The target is a bacterial helix-turn-helix domain-containing protein, or possibly one domain of it.

Target sequence: MNMKISQDMKRKFALVNALSKTEKPSLQDLHKATNIPESTIKRQLAALRDEFGMNILFVRESTGERGATGYYMLTDWGILDRSSFLNRYGKL

The binder is a nanobody of 116 residues, starting from this sequence: QLQLVESGGGLVQAGGSMRLSCAASGSISNYYIGWHRQAPGKQRELVAAIGNAKTYYDDSVKGRFTISRDNTKNTVYLQMNSLKVEDTAVYYCARAADDPDQNNYWGQGTQVTVSS

Folding the sequences together gives this model.
Amino acid sequence: MNMKISQDMKRKFALVNALSKTEKPSLQDLHKATNIPESTIKRQLAALRDEFGMNILFVRESTGERGATGYYMLTDWGILDRSSFLNRYGKL
Amino acid sequence: QLQLVESGGGLVQAGGSMRLSCAASGSISNYYIGWHRQAPGKQRELVAAIGNAKTYYDDSVKGRFTISRDNTKNTVYLQMNSLKVEDTAVYYCARAADDPDQNNYWGQGTQVTVSS
Repeated sequence: MNMKISQDMKRKFALVNALSKTEKPSLQDLHKATNIPESTIKRQLAALRDEFGMNILFVRESTGERGATGYYMLTDWGILDRSSFLNRYGKL
Repeated sequence: QLQLVESGGGLVQAGGSMRLSCAASGSISNYYIGWHRQAPGKQRELVAAIGNAKTYYDDSVKGRFTISRDNTKNTVYLQMNSLKVEDTAVYYCARAADDPDQNNYWGQGTQVTVSS
């Protein structure tokens, strides 16, 4: 499929794909899946929350309060339709 | 810094009901608040979460647990019905983080014990 979206939007959609396809993805897992730097991932997730209304939570798995021990969870797709998105952009 | 204190746990027979409360030290508007649980020897898991209007439930509790919020009391509730022995855990409420860098403090939790 010939994609006619900006590079910035490609990064956003790659992250949405990774969130939907990876079981309990850490920040490092998202980086490995997308090749997007971790600081950029955090900014892009903030933009997905703010501009698309997506609910993306970070869930800690241990009693520790800090660090990378946890994973992201996409709990609300906001204005995006899950099946339509994955049908069109699921192979980014 | 927002503090959250859990209460309402105890001993209950299987099939019974229990309501947990999560009292916040300040406004909970614009936050997702989640109930988590940790059974002995297991990782802490998200059970339910609530934002302004949207809710999330883990598949293991759908149809049995209901999360709600009262912004005037800065309190989140977890109504647990049809309790099973496998629901036995320490239950924690916490504000959801956006990123691993953010500090989220866990309280002491409230013990829920479901006896057969």

Numbering runs sequentially along each chain and follows no antibody scheme. The site centers on the target's strand residues N55 to R60, along with Y71 to M73, T75 and D76. Around them lie a loop running from E61 to T69, another loop bearing K24, and the helical residues K42 and R49. All structures here are computed, so every effect on binding is a prediction and none is a measurement.

Each design is made from the template, meaning the best design so far. At first this is the starting nanobody, which has no reliably modeled position on the target.

The first design combines Y56->I in CDR2 with D98->E/Q102->Y in CDR3. With these mutations present, the binder's hold on the target is predicted to loosen. They remove one aromatic ring, add another and lengthen an acidic side chain. Neither binder is placed well enough for contacts to explain the loss.

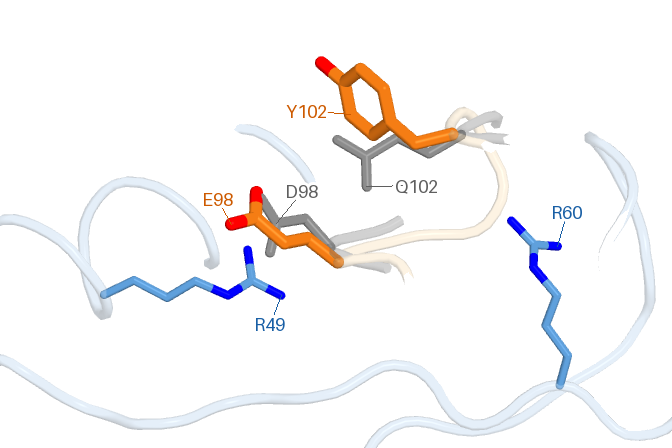
Binder mutations D98->E/Q102->Y with target R49 and R60; in the close-ups, old side chains are gray, new ones orange and target residues blue. Throughout, dashed lines are the polar contacts of just the one model drawn; a bond that most other predictions lack is treated as absent in the text.

Judged against the template, K54->Y/Q102->H confers essentially no change in predicted binding. CDR2 trades a positive charge for an aromatic ring, and CDR3 trades an amide for an imidazole. The binder's position remains uncertain, so the tie says little about what either residue could contribute.

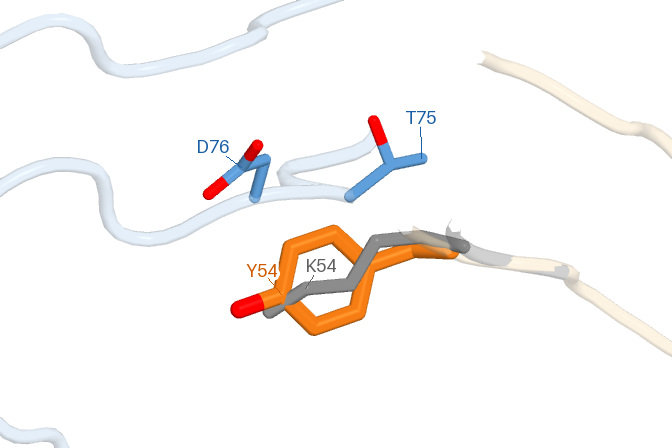
K54->Y with target T75 and D76, the old binder laid onto the new pose.

N103->P in CDR3, compared with the template, is predicted to reduce affinity. Proline removes a backbone NH and restricts the shapes a loop can take. That may be the cost here, though there is no dependable structure to check it against.

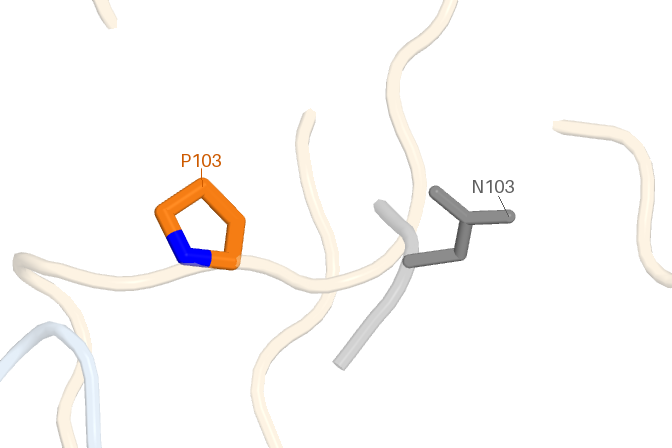
N103->P, the old binder laid onto the new pose, with no target residue near enough to draw.

The Y32->R/D98->N/P100->G variant is expected to bind less tightly than the template. It puts a positive charge in CDR1, removes a negative one from CDR3 and probably makes that loop more flexible. The complex is still poorly defined, and the loss cannot be assigned to any one mutation.

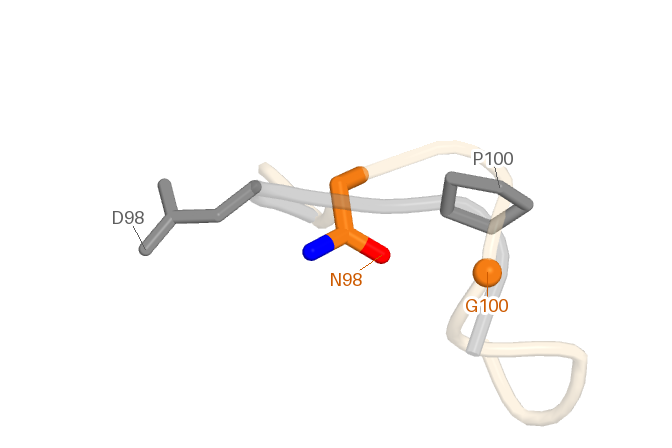
D98->N/P100->G, the old binder laid onto the new pose, with no target residue in drawing range.

Under Y32->F, the computed affinity hardly moves, and the starting sequence remains the template. The mutation removes only the hydroxyl of this CDR1 residue. That group seems dispensable in this background, although neither model shows with any certainty what the ring touches.

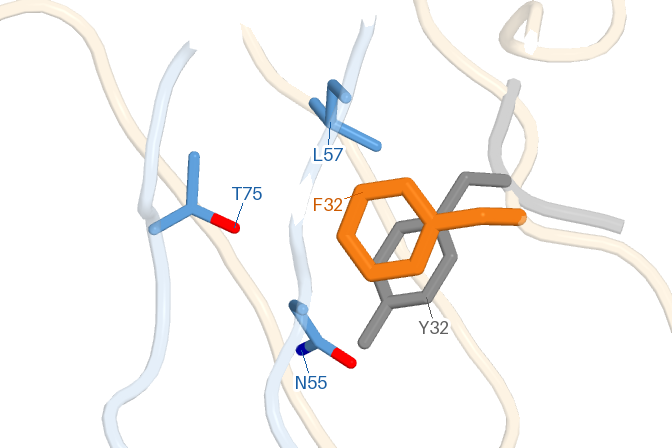
Y32->F with target N55, L57 and T75.

With D98->L in CDR3, the binder's hold is predicted to tighten, and this design becomes the template. The nanobody now takes a well-defined position, in which L98 lies against target R49 and hydrogen-bonds to it through the backbone. Aspartate might seem the natural partner for arginine, but arginine also offers a hydrocarbon stem and a flat face. Leucine may use those surfaces, or the benefit may come from removing one of several acids crowded into CDR3.

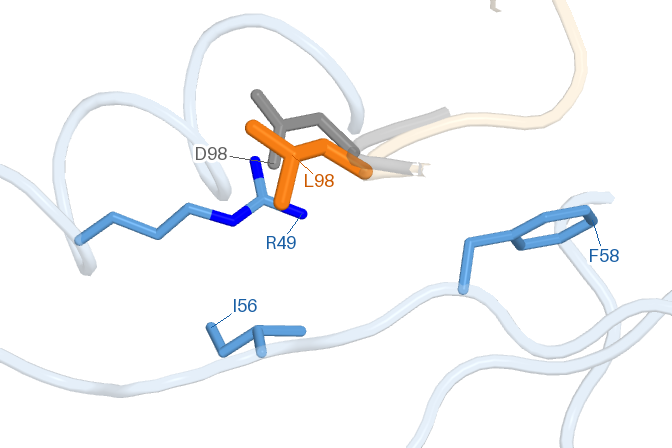
D98->L with target R49, I56 and F58.

Judged against this new template, Y56->L/D99->L confers greatly diminished binding in the prediction. In the template, binder Y56 rests on target M73 and T75, while binder D99 lies against target K42 and hydrogen-bonds to Y72. The variant has no settled position. Leucine can neither make that hydrogen bond nor match the breadth of a tyrosine ring, so either mutation could be responsible.

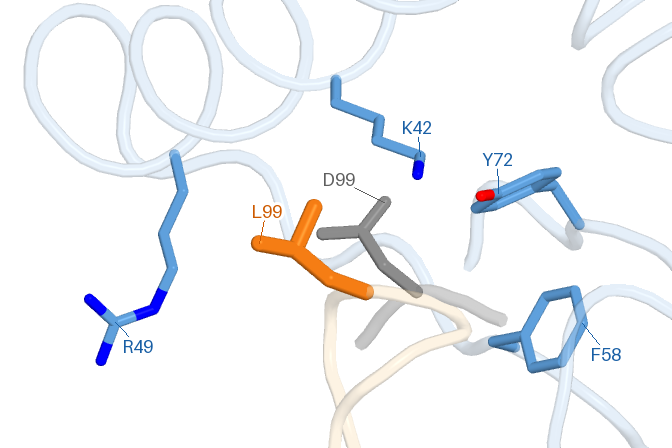
D99->L with target K42, R49, F58 and Y72.

D101->E in CDR3 is predicted to reduce affinity relative to the template. Binder D101 forms a salt bridge with target K42, whereas the glutamate variant cannot be placed reliably. The charge is the same and the side chain only one methylene longer, which suggests that reach and geometry matter at this position.

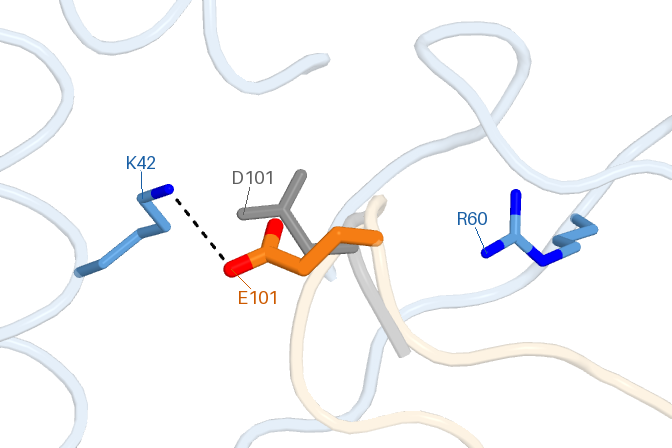
D101->E with target K42 and R60.

The complex with the Y32->N/L98->I variant is modeled as less tight than the template's. Binder Y32 had been covering target N55 and L57, with a hydrogen bond to N55, and binder L98 meeting target R49. After the mutations, no contacts can be trusted. Asparagine offers less surface than tyrosine, and isoleucine branches closer to the backbone than leucine, but this design does not separate the two effects.

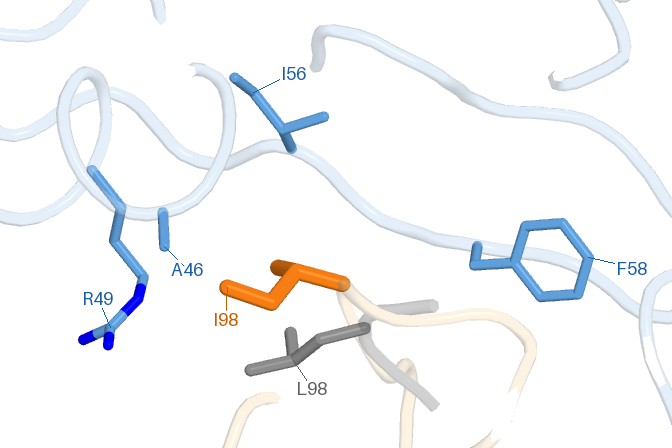
L98->I with target A46, R49, I56 and F58.

Under K54->P/L98->I/D99->R, predicted affinity moves sharply downward. The template pairs binder K54 with target D76 in a salt bridge, L98 with target R49, and D99 with target K42 and Y72. The variant loses that defined arrangement. Proline cannot form the salt bridge, and arginine at 99 would bring a positive charge toward target K42. Both are plausible costs, alongside any from I98.

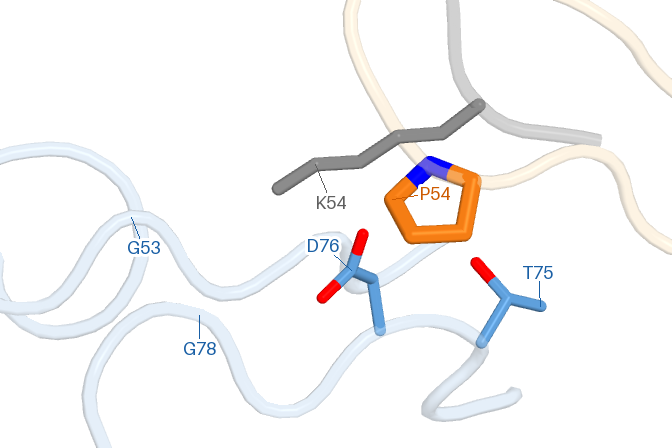
K54->P with target G53, T75, D76 and G78, the variant laid onto the earlier design's pose.

When CDR3 carries D101->F/Q102->D, the binder's hold is expected to loosen greatly. In the template, D101 pairs with target K42 and Q102 makes a backbone hydrogen bond to target R60, but the variant's placement is uncertain. Phenylalanine cannot supply the ion pair, and an acid one position along apparently does not compensate, or brings a penalty of its own.

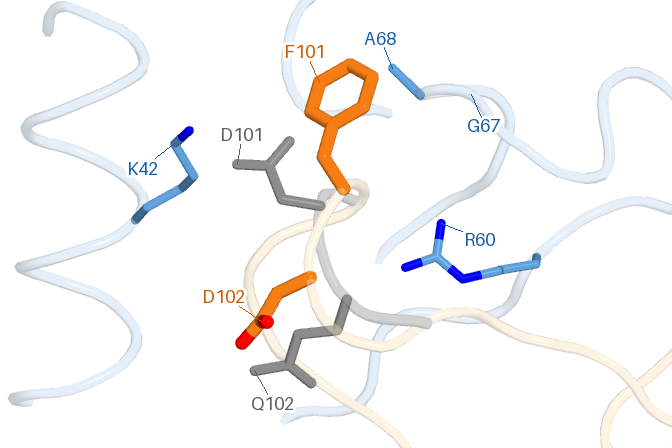
D101->F/Q102->D with target K42, R60, G67 and A68.

Judged against the template, A49->L/A97->I/N104->D confers improved predicted binding, and all three mutations are carried forward. At the start of CDR2, A49 only grazes target L57, and L49 extends that light touch to M73 and T75. In CDR3, I97 keeps alanine's backbone-to-backbone hydrogen bond with target F58 and sets a larger side chain against that residue. D104 turns a hydrogen bond with target R60 into a salt bridge.

Elsewhere, binder R44 gains a backbone hydrogen bond with target E61, and binder A96 meets target L57. Binder Y56, D99 and P100 lose their packing against target T75, K42 and L27, respectively. With so much shifting at once, the gain belongs to the combination.

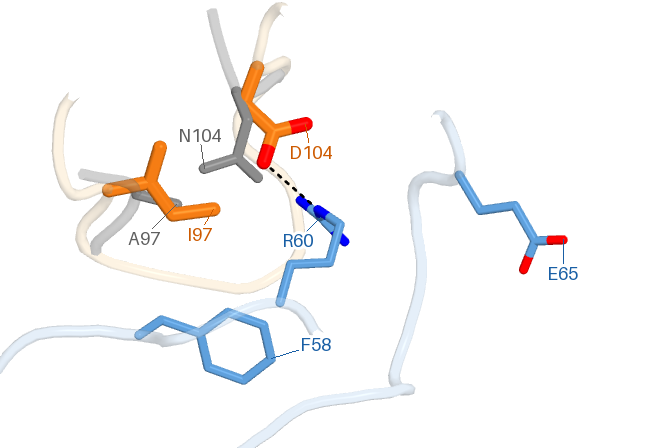
A97->I/N104->D with target F58, R60 and E65.

Y32->N/L98->Q/D104->N, compared with that template, is predicted to enhance affinity, and the design takes its place. Binder N32 keeps the hydrogen bond to target N55 and the contact with L57, though it no longer packs against N55. Q98 meets target R49 much as leucine does, so a purely hydrophobic side chain seems unnecessary there. N104 returns from a salt bridge to a hydrogen bond with target R60, and binder R44 loses touch with target E61 and T63.

These contacts do not explain the improvement. Y32->N also appears in the less favorable design with L98->I, which shows how little a combination can prove about one of its members.

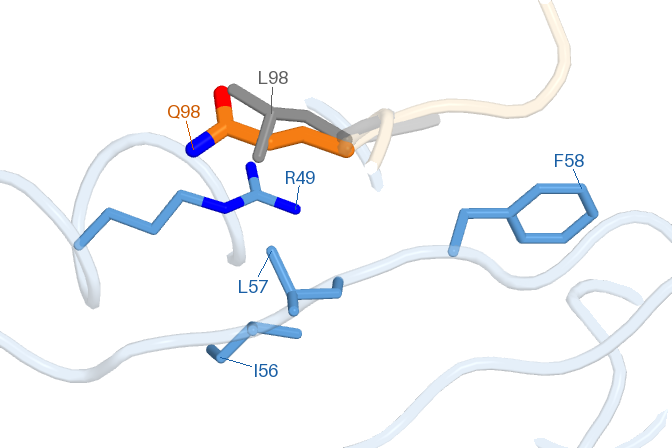
L98->Q with target R49, I56, L57 and F58.

The A96->I variant is computed to bind about as tightly as the template, and the mutation is not kept. Either side chain at this CDR3 position touches target L57. Binder R44 regains its backbone hydrogen bond with target E61, and binder P100 reaches target Y72, yet neither these contacts nor the added bulk brings a clear benefit.

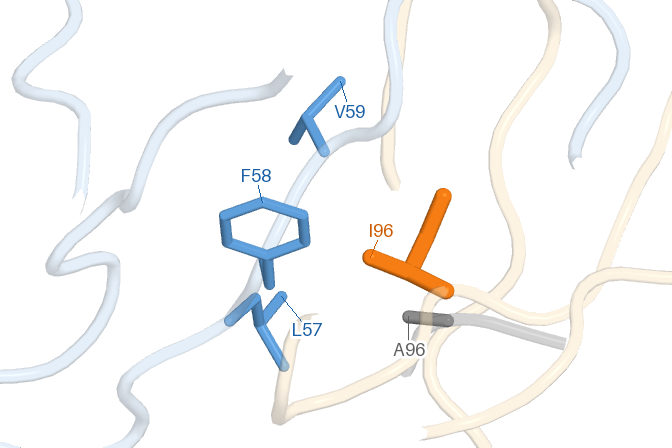
A96->I with target L57, F58 and V59.

Under A96->I/I97->A, predicted affinity stays roughly level, and the template stands. I96 again touches target L57. A97 gives up the packing against target F58 but keeps the backbone hydrogen bond, and binder P100 gains a backbone hydrogen bond with target G67. Since A96->I alone fares similarly, the side chain at 97 appears to matter little in this background. Its backbone pairing may be the more important feature.

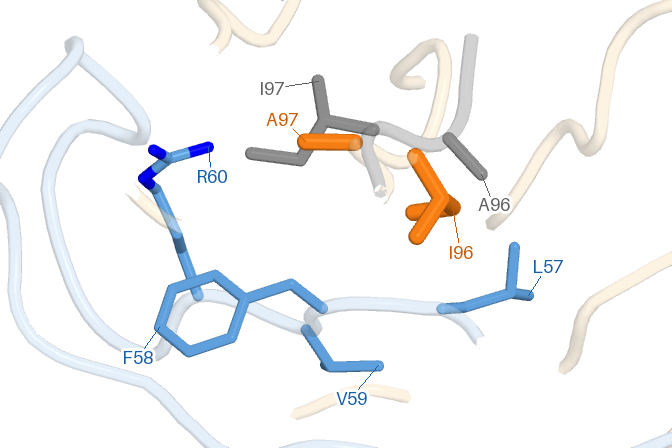
A96->I/I97->A with target L57, F58, V59 and R60.

Provided N32->Y/N104->T is present, the binder's hold is predicted to tighten, and both mutations are kept. Y32 gives up asparagine's hydrogen bond to target N55 and spreads across target L57 and T75. T104 preserves the hydrogen bond to target R60 and adds a backbone-to-backbone one with E65. Binder R44 recovers its contacts with target E61 and T63, and binder K54 forms a salt bridge with target D76, while binder L49 leaves target L57. Threonine's preference for an extended backbone may help it pair with the target loop, but its share cannot be separated from tyrosine's.

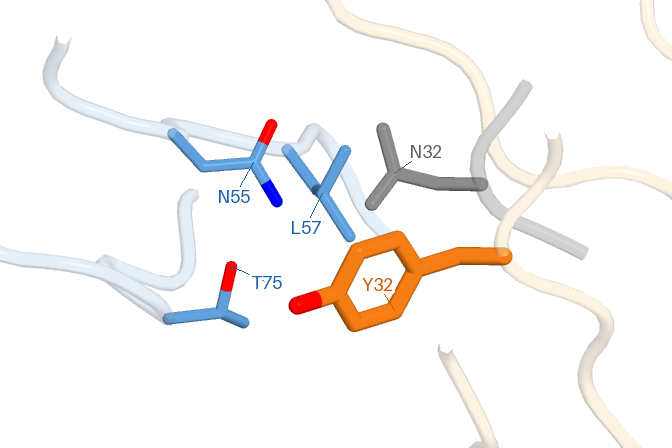
N32->Y with target N55, L57 and T75.

This last design is the best overall. It differs from the start by A49->L/A97->I/D98->Q/N104->T and is predicted to bind far better, although confidence in its modeled interface is only moderate.

Final sequence: QLQLVESGGGLVQAGGSMRLSCAASGSISNYYIGWHRQAPGKQRELVALIGNAKTYYDDSVKGRFTISRDNTKNTVYLQMNSLKVEDTAVYYCARAIQDPDQNTYWGQGTQVTVSS

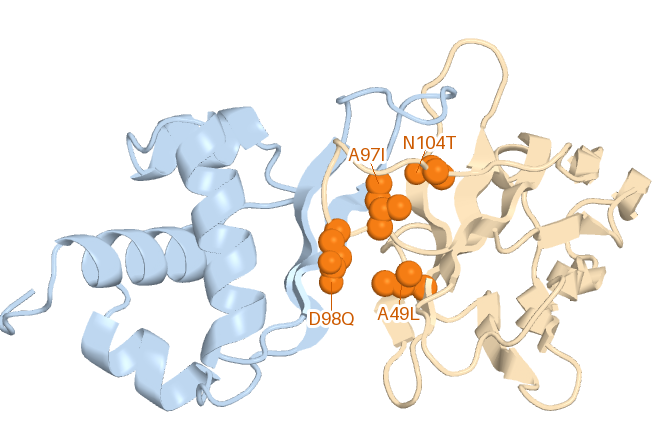
The whole final complex, with the target pale blue, the binder pale orange and the side chains that differ from the start as orange spheres.

The predictions favor a binder whose CDR3 follows the target's L57 to R60 strand and the loop beyond it, largely through backbone hydrogen bonds. Binder 97 pairs with target F58, P100 and Q102 bond to target R60, and T104 engages both R60 and E65. Binder N103 and Y105 lie against target R66 and E65. Alanine or isoleucine serves at 96 and 97. At 98, beside target R49, the favored designs carry an uncharged leucine or glutamine. Position 101 prefers the short acid aspartate opposite target K42, and 104 suits a small polar residue able to bond to R60.

Around that core, the best model sets binder Y32 on target L57 and T75 and binder Y56 on target M73, with salt bridges from binder K54 to target D76 and from binder D58 to target K24. Framework residues R44, L46 and W106 meet target E61, V59 and G64, respectively, though neither they nor D58 are tested by mutation.

The predictions argue against lengthening D101 to glutamate and, in the starting background, against proline at 103. With less certainty, because these mutations come only in combinations, they also disfavor isoleucine at 98, an aliphatic replacement for Y56, proline at 54, and hydrophobic or positive residues in place of the acids near target K42.